Designing an antibody against a UPF0235 protein

Our target was the UPF0235 protein SAMN05192558_10534, from Actinomycetes. The site ran across several strands and their neighboring loops to a helix, mixing hydrophobic side chains, charges and exposed backbone.

Here was the target sequence: MVFRFGVRVKPGARKSKVGGRWTDALVVAVAAPAVEGKANEAVRRALAAAFGVRRQDIHIVTGDRGRDKVVEIDPPPDDAKSTLDRLLDER

And here was the starting antibody Fv: VH: QVQLQESGPGLVKPSQTLSLTCSFSGFSLSNITNGVGWIRQPSGKGLEWLAHIEAEDKKFYNPSLKSRLTISKDTSKNQVSLKITSVTAADTAVYFCAHLRVWYQSFTYWGQGTLVTVSS VL: DIQMTQSTSSLSASVGDRVTITCRASQSIFYLLNWYQQKPGKAVKLLIYYTDSLKSGVPSRFSGSGSGTDYTLTISSLQQEDFATYFCQQSSRHSYTFGQGTKLEIK

The two are predicted to dock like this:
Amino acid sequence: MVFRFGVRVKPGARKSKVGGRWTDALVVAVAAPAVEGKANEAVRRALAAAFGVRRQDIHIVTGDRGRDKVVEIDPPPDDAKSTLDRLLDER
Amino acid sequence: QVQLQESGPGLVKPSQTLSLTCSFSGFSLSNITNGVGWIRQPSGKGLEWLAHIEAEDKKFYNPSLKSRLTISKDTSKNQVSLKITSVTAADTAVYFCAHLRVWYQSFTYWGQGTLVTVSS
Amino acid sequence: DIQMTQSTSSLSASVGDRVTITCRASQSIFYLLNWYQQKPGKAVKLLIYYTDSLKSGVPSRFSGSGSGTDYTLTISSLQQEDFATYFCQQSSRHSYTFGQGTKLEIK
């Protein structure tokens, strides 16, 4: 059982932030440069902190090289849906 | 605007391979947010998911039918194809192709469907 | 494999009624639940995705709710154009299943 959602990445931000909506995707800003691999690890760390899960529970299942990603949390926390909805509504 | 249209043989004899093509416009399979899936509906019955294909050539099949199914895409032609081997009368159905919003795994736009009858 | 059960196969209601259609999963699907409308001769329409998110262009009288194994589609004030068959669909584990459908008949 997994919790799946869309992510739009903004690399090269001043500091990491999870929140906001791009279409129906969650915006994840990361301080890491747009260098392959480094941005992905920063995204996993930021999402793990935002959802209160371990980084190893966060999986980028599609879009390793792009700004648009499909992310899964396995196992999902009980509050995953409410957490996502709150984060999508932030600025 | 997103449009999808199924094309198929109409009539297929038992034991043959059924080949279906989905032609679409208004989106591209080069974008990871898009997929295309196949769903069928026997007359008077419910919907059954068969397979879908996403960007990066990720393919997913209904486990009960997996040995008989092959899905493929031609991104430059905006086409997705499905083959079903060794058909029987149980494969008689309306076959739909549909756009998959990969982020939430929902079929957002559907074709009108094409009837395939398996009969001697 | 996750079975989806729509316990009511047919439901009759009048224009203006509040209608609730239920869907039960054989195990928790964790909000990965979509609702579709099918009318004869028309393309199938997505109404609700992700339990409660309304697809763009779908009237606001449609809503979804649920958690765990139990999910509902609600039409707050039934209109003539709402007679159709309604299917739920789970999208957990990349193996999708539909409920059997609930046919809504307008009196």

We numbered residues sequentially along each chain, without an antibody numbering scheme. Every structure and outcome came from computation, and none from measurement. Each variant was made from the best design so far, the parent sequence, and replaced it only by doing better.

1. We began with heavy-chain V102→E in CDR-H3, where the valine only grazed target R4 and V70. On this prediction, the change made binding weaker. The glutamate could not be placed reliably, so no contacts were available to explain the loss.

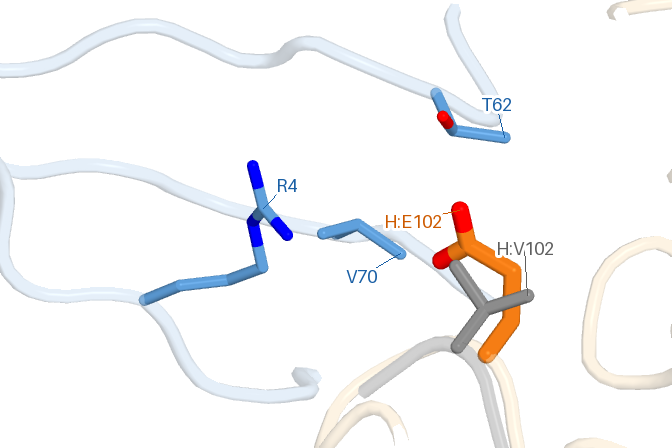
Heavy-chain V102→E near target R4, T62 and V70, with the old side chain gray, the new one orange and target residues blue. Each close-up shows one of several predicted models, with close polar atoms joined by dashes; the text counts only contacts that most of the models share.

2. Next door, heavy-chain W103→Y replaced a tryptophan that lay against target G6, D24, A25, D68 and V70 and hydrogen-bonded to the K69 backbone. In predicted binding, the variant matched the parent sequence. Tyrosine gave up D68 and K69 but reached F5, while heavy-chain E56 engaged target T62 and G63. Gains and losses perhaps cancelled, and tryptophan stayed.

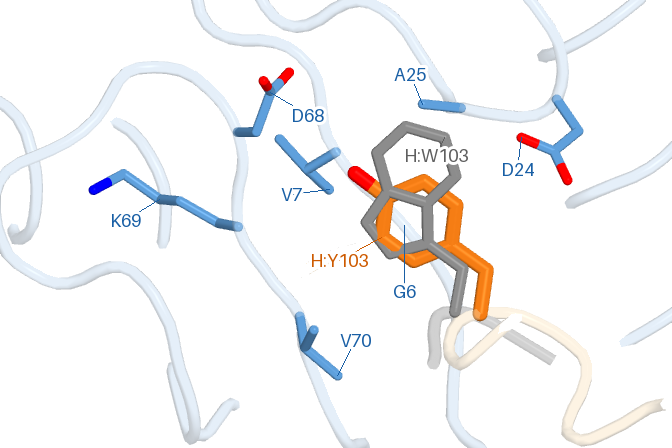
Heavy-chain W103→Y among target G6, D24, A25, D68, K69 and V70.

3. In CDR-H2, heavy-chain K58→Y removed a lysine that hydrogen-bonded to the backbone of target V61. With this change, the modelled antibody held the target far less firmly. No dependable pose emerged, though a rigid ring might plausibly struggle to replace that flexible donor.

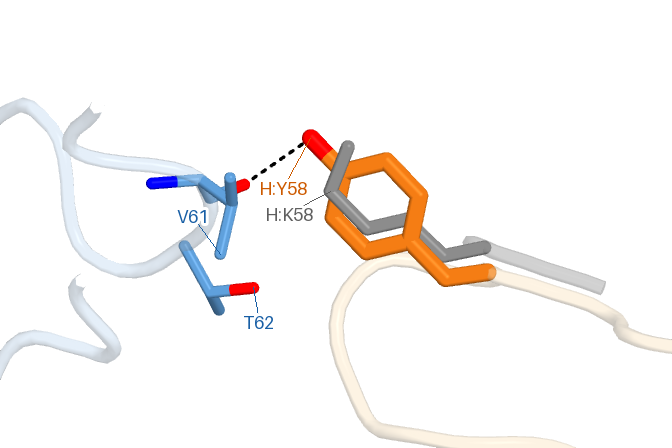
Heavy-chain K58→Y beside target V61 and T62.

4. Light-chain F30→Y/Y31→H took us to CDR-L1, where the phenylalanine touched target M1 and P76, and the tyrosine touched K81. The predicted consequence was strengthened binding, and both changes entered the parent sequence. Y30 kept the old contacts, H31 made no steady ones, and light-chain I2 and S92 gained target M1, although CDR-H3 lost some contacts. Better enclosure of M1 may have helped, but neither change could be credited alone.

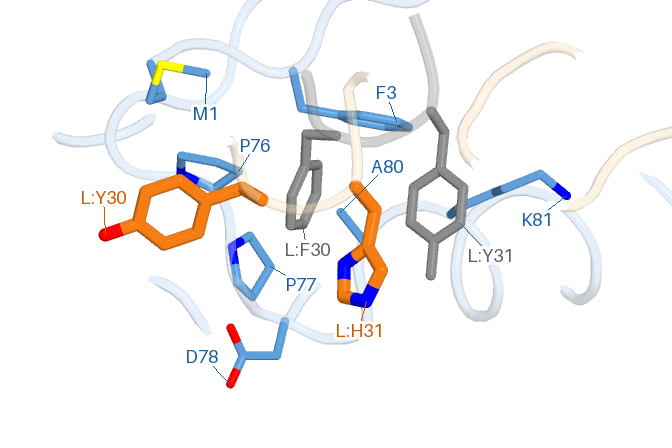
Light-chain F30→Y/Y31→H near target M1, F3, P76 and K81.

5. Light-chain D52→Q/R93→Y altered a CDR-L2 aspartate that brushed target K81 and a CDR-L3 arginine that touched M1 and formed a salt bridge with D74. The computed verdict was detrimental. Glutamine still brushed K81 and tyrosine still met M1, but the bridge was gone, a plausible cost that this pair did not isolate.

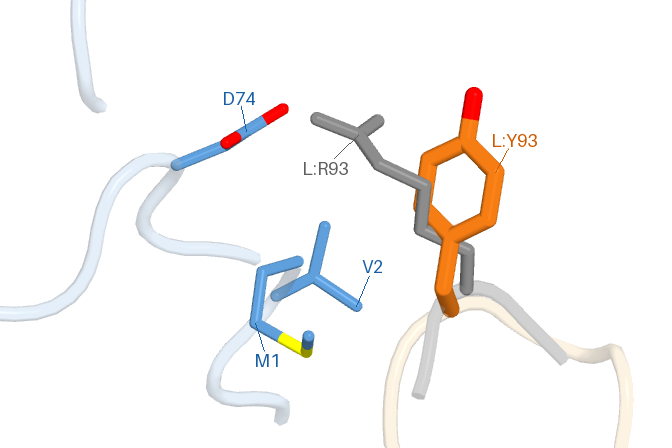
Light-chain R93→Y with target M1, V2 and D74.

6. Heavy-chain Y104→K replaced a CDR-H3 tyrosine that, in this parent sequence, only skimmed target R4. The prediction left binding about the same. Lysine formed a salt bridge with target D24, and light-chain Y50 and H94 gained hydrogen bonds to R4. The cost of stripping water from the charges may have offset these gains, and the change was not kept.

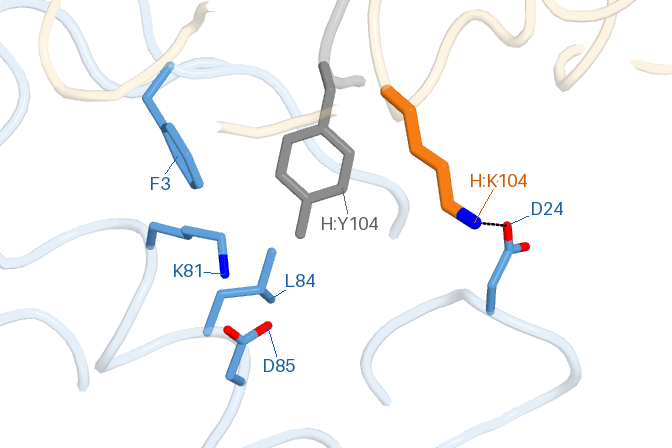
Heavy-chain Y104→K near target F3, D24, K81, L84 and D85.

7. Heavy-chain V102→D returned us to the valine, which now rested on target V70. The variant underperformed the parent sequence in predicted binding. Aspartate kept V70 and formed a salt bridge with R4, while light-chain S92 lost target M1. As glutamate had also suggested, this spot seemed to suit a hydrophobic group better than an acid, even with an arginine nearby.

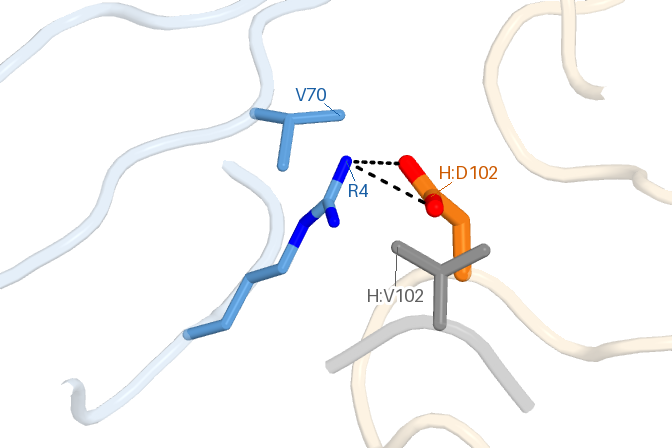
Heavy-chain V102→D beside target R4 and V70.

8. Heavy-chain V102→L/light-chain S92→G changed that valine on target V70 and a CDR-L3 serine on target M1. The modelled antibody held the target about as firmly, and neither change was kept. Leucine merely grazed R4, and glycine grazed M1 and V2. The contacts did not explain why losing that packing was tolerated.

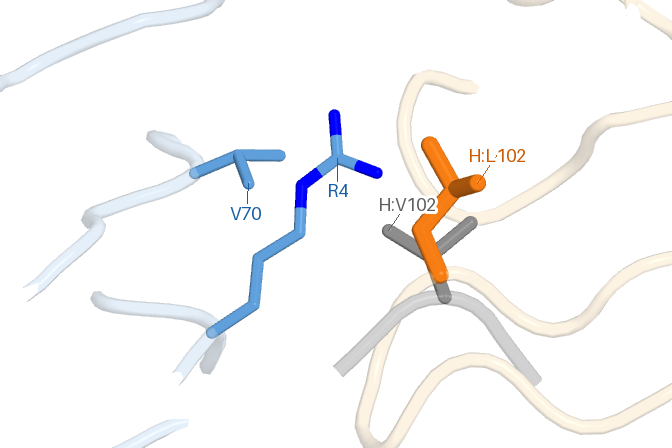
Heavy-chain V102→L beside target R4 and V70.

9. Heavy-chain W103→Y came up again, with the tryptophan now touching target G6, D24 and A25. The predicted consequence was stronger binding, and tyrosine joined the parent sequence. It lay against F5, G6 and D24. Why the difference from variant 2? With CDR-L1 changed, tryptophan had already lost D68, K69 and V70, so the smaller ring perhaps reached F5 at less cost.

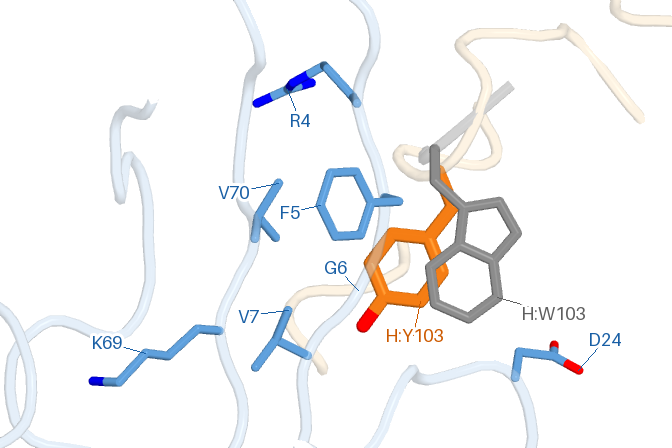
Heavy-chain W103→Y among target F5, G6, D24 and V70.

10. Heavy-chain V102→L was then tried alone, again replacing a valine seated on target V70. The computation judged it detrimental. Leucine left V70 and scarcely met R4, suggesting that valine's compact shape mattered as well as its hydrophobicity. Variant 8 had a partner change and a different parent sequence, either of which might have masked this cost.

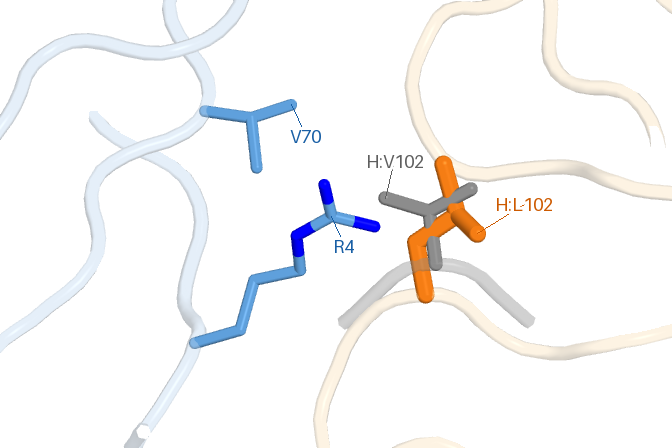
Heavy-chain V102→L with target R4 and V70.

11. Heavy-chain A55→G trimmed a CDR-H2 alanine that had no stable contact with the target. On this prediction, binding became far stronger, and glycine was carried forward. It only brushed target T62. Elsewhere, light-chain Y50 gained a hydrogen bond to the R4 backbone, light-chain D52 neared the like-charged D85, and some heavy-chain packing was lost. Direct contacts hardly explained the gain; glycine's backbone freedom may have let the loop settle better.

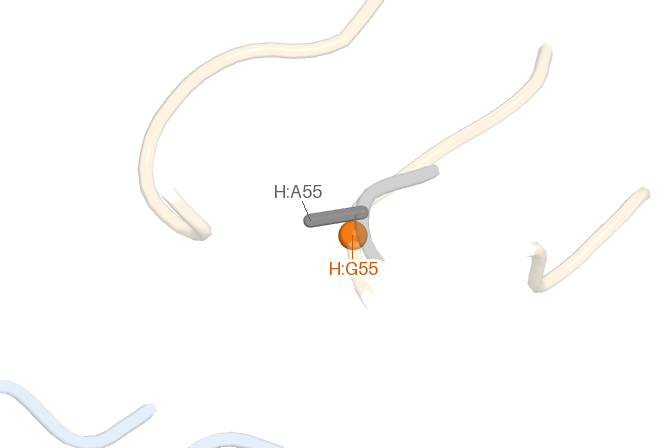
Heavy-chain A55→G, with no target residue near enough to be drawn.

12. Heavy-chain E56→K reversed the charge of the adjacent glutamate, which touched target T62 and hydrogen-bonded to the G63 backbone. Predicted binding fell far below that of the parent sequence. Lysine found no steady partner, and light-chain Y50 lost its bond to target R4. A carboxylate can accept a backbone hydrogen bond where lysine's amine cannot, which probably mattered here.

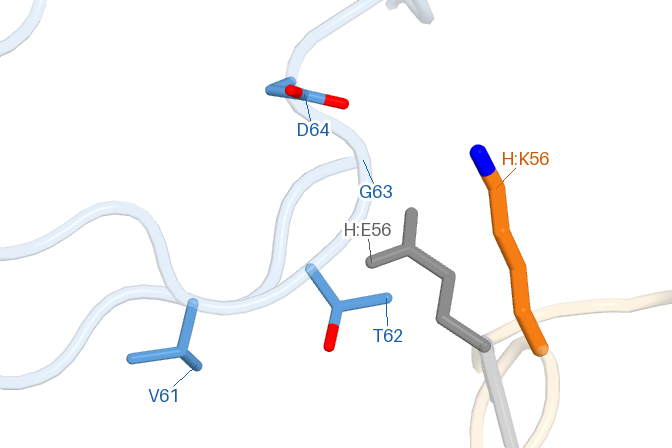
Heavy-chain E56→K near target V61, T62, G63 and D64.

13. Heavy-chain E54→Q neutralized a CDR-H2 glutamate that formed a salt bridge with target R4. The modelled antibody held the target far less firmly. Glutamine hardly reached R4, and light-chain L32 and Y50 lost contacts with target F3 and R4, respectively. Since the two side chains are similar in size, charge was the likely cause.

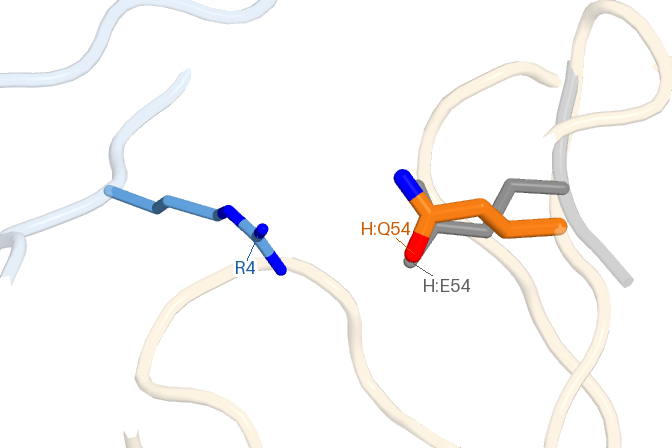
Heavy-chain E54→Q beside target R4.

14. Light-chain S92→N enlarged the serine lying against target M1. The predicted consequence was greatly weakened binding. Asparagine kept M1, touched V2 and hydrogen-bonded to its backbone, but light-chain L32 lost target F3. The local gains did not explain the drop; the larger residue may have shifted the surrounding fit.

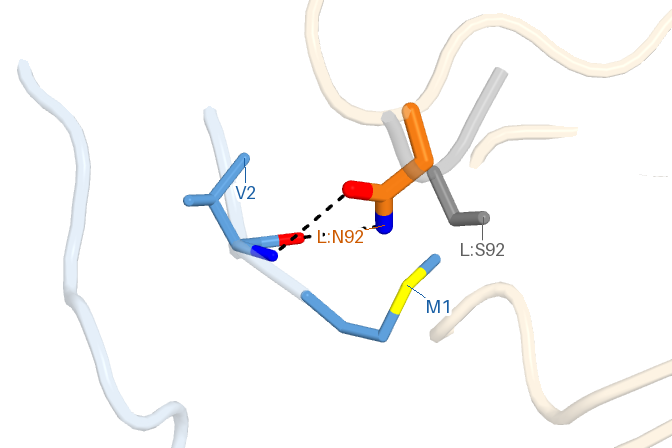
Light-chain S92→N beside target M1 and V2.

15. In CDR-H1, heavy-chain I32→W replaced an isoleucine nestled against target T62, D68 and K69. The computed verdict was strongly detrimental. Tryptophan met G6, D68 and V70, while heavy-chain Y103 lost V70, and heavy-chain E56 and Y104 lost their bonds to the target backbone. The bulky ring apparently crowded its neighbors.

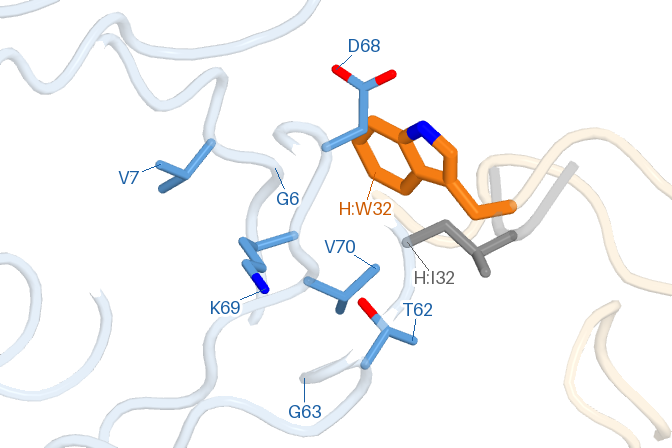
Heavy-chain I32→W among target G6, T62, D68, K69 and V70.

16. Heavy-chain Q105→Y/light-chain R93→M changed a CDR-H3 glutamine resting on target R4 and the arginine on target M1. On this prediction, binding was far weaker. Both replacements kept those partners, but despite some gains elsewhere, heavy-chain E54 lost its bridge to R4, and heavy-chain I32 and E56 lost packing. Tyrosine may have disturbed R4, though neither change was tested alone.

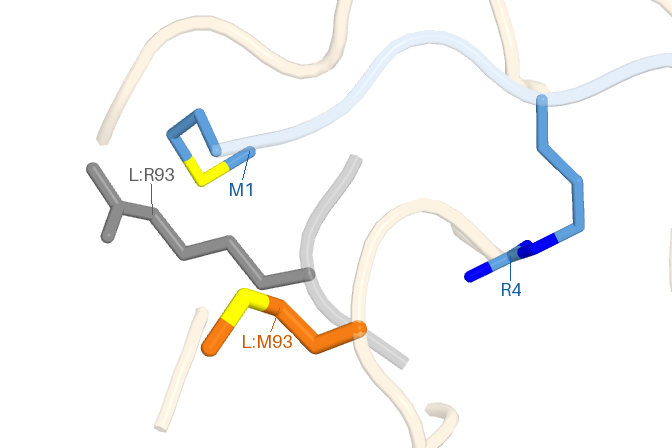
Light-chain R93→M near target M1 and R4.

The best design was therefore variant 11, carrying heavy-chain A55→G/W103→Y and light-chain F30→Y/Y31→H. Its interface was confidently modelled, and its predicted binding was far better than at the start.

Here was its sequence: VH: QVQLQESGPGLVKPSQTLSLTCSFSGFSLSNITNGVGWIRQPSGKGLEWLAHIEGEDKKFYNPSLKSRLTISKDTSKNQVSLKITSVTAADTAVYFCAHLRVYYQSFTYWGQGTLVTVSS VL: DIQMTQSTSSLSASVGDRVTITCRASQSIYHLLNWYQQKPGKAVKLLIYYTDSLKSGVPSRFSGSGSGTDYTLTISSLQQEDFATYFCQQSSRHSYTFGQGTKLEIK

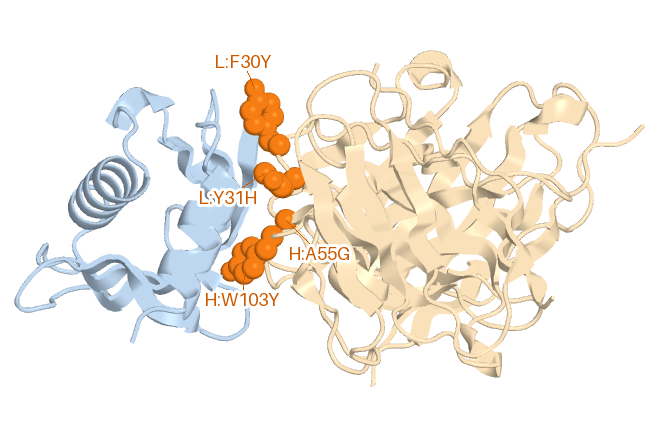
The final complex, with the target pale blue, the antibody pale orange and the side chains changed from the start as orange spheres.

So what did this target want? In the heavy chain, the predictions favored an acid at 54 for target R4, glycine at 55, and glutamate at 56 and lysine at 58 for the backbone of target G63 and V61. They favored modest, branched hydrophobic residues: isoleucine at heavy-chain 32 against target T62, D68 and K69, and valine at 102 against V70. Tyrosine at heavy-chain 103, over target F5 and G6, was preferred once CDR-L1 had changed. Heavy-chain R101 and Y104 engaged target D24, with lysine tolerated at 104.

In the light chain, the predictions favored Y30 and H31 as a pair, with Y30, a small S92 and R93 gathered around target M1. Light-chain L32 and Y50 covered target F3, H31 and D52 met target K81, and H94 bonded to target R4 and E72. The things to avoid were removing the CDR-H2 acids, placing large rings at heavy-chain 32 or 58, putting an acid or leucine at heavy-chain 102, and enlarging light-chain 92 to asparagine, even when a change offered a new salt bridge or hydrogen bond.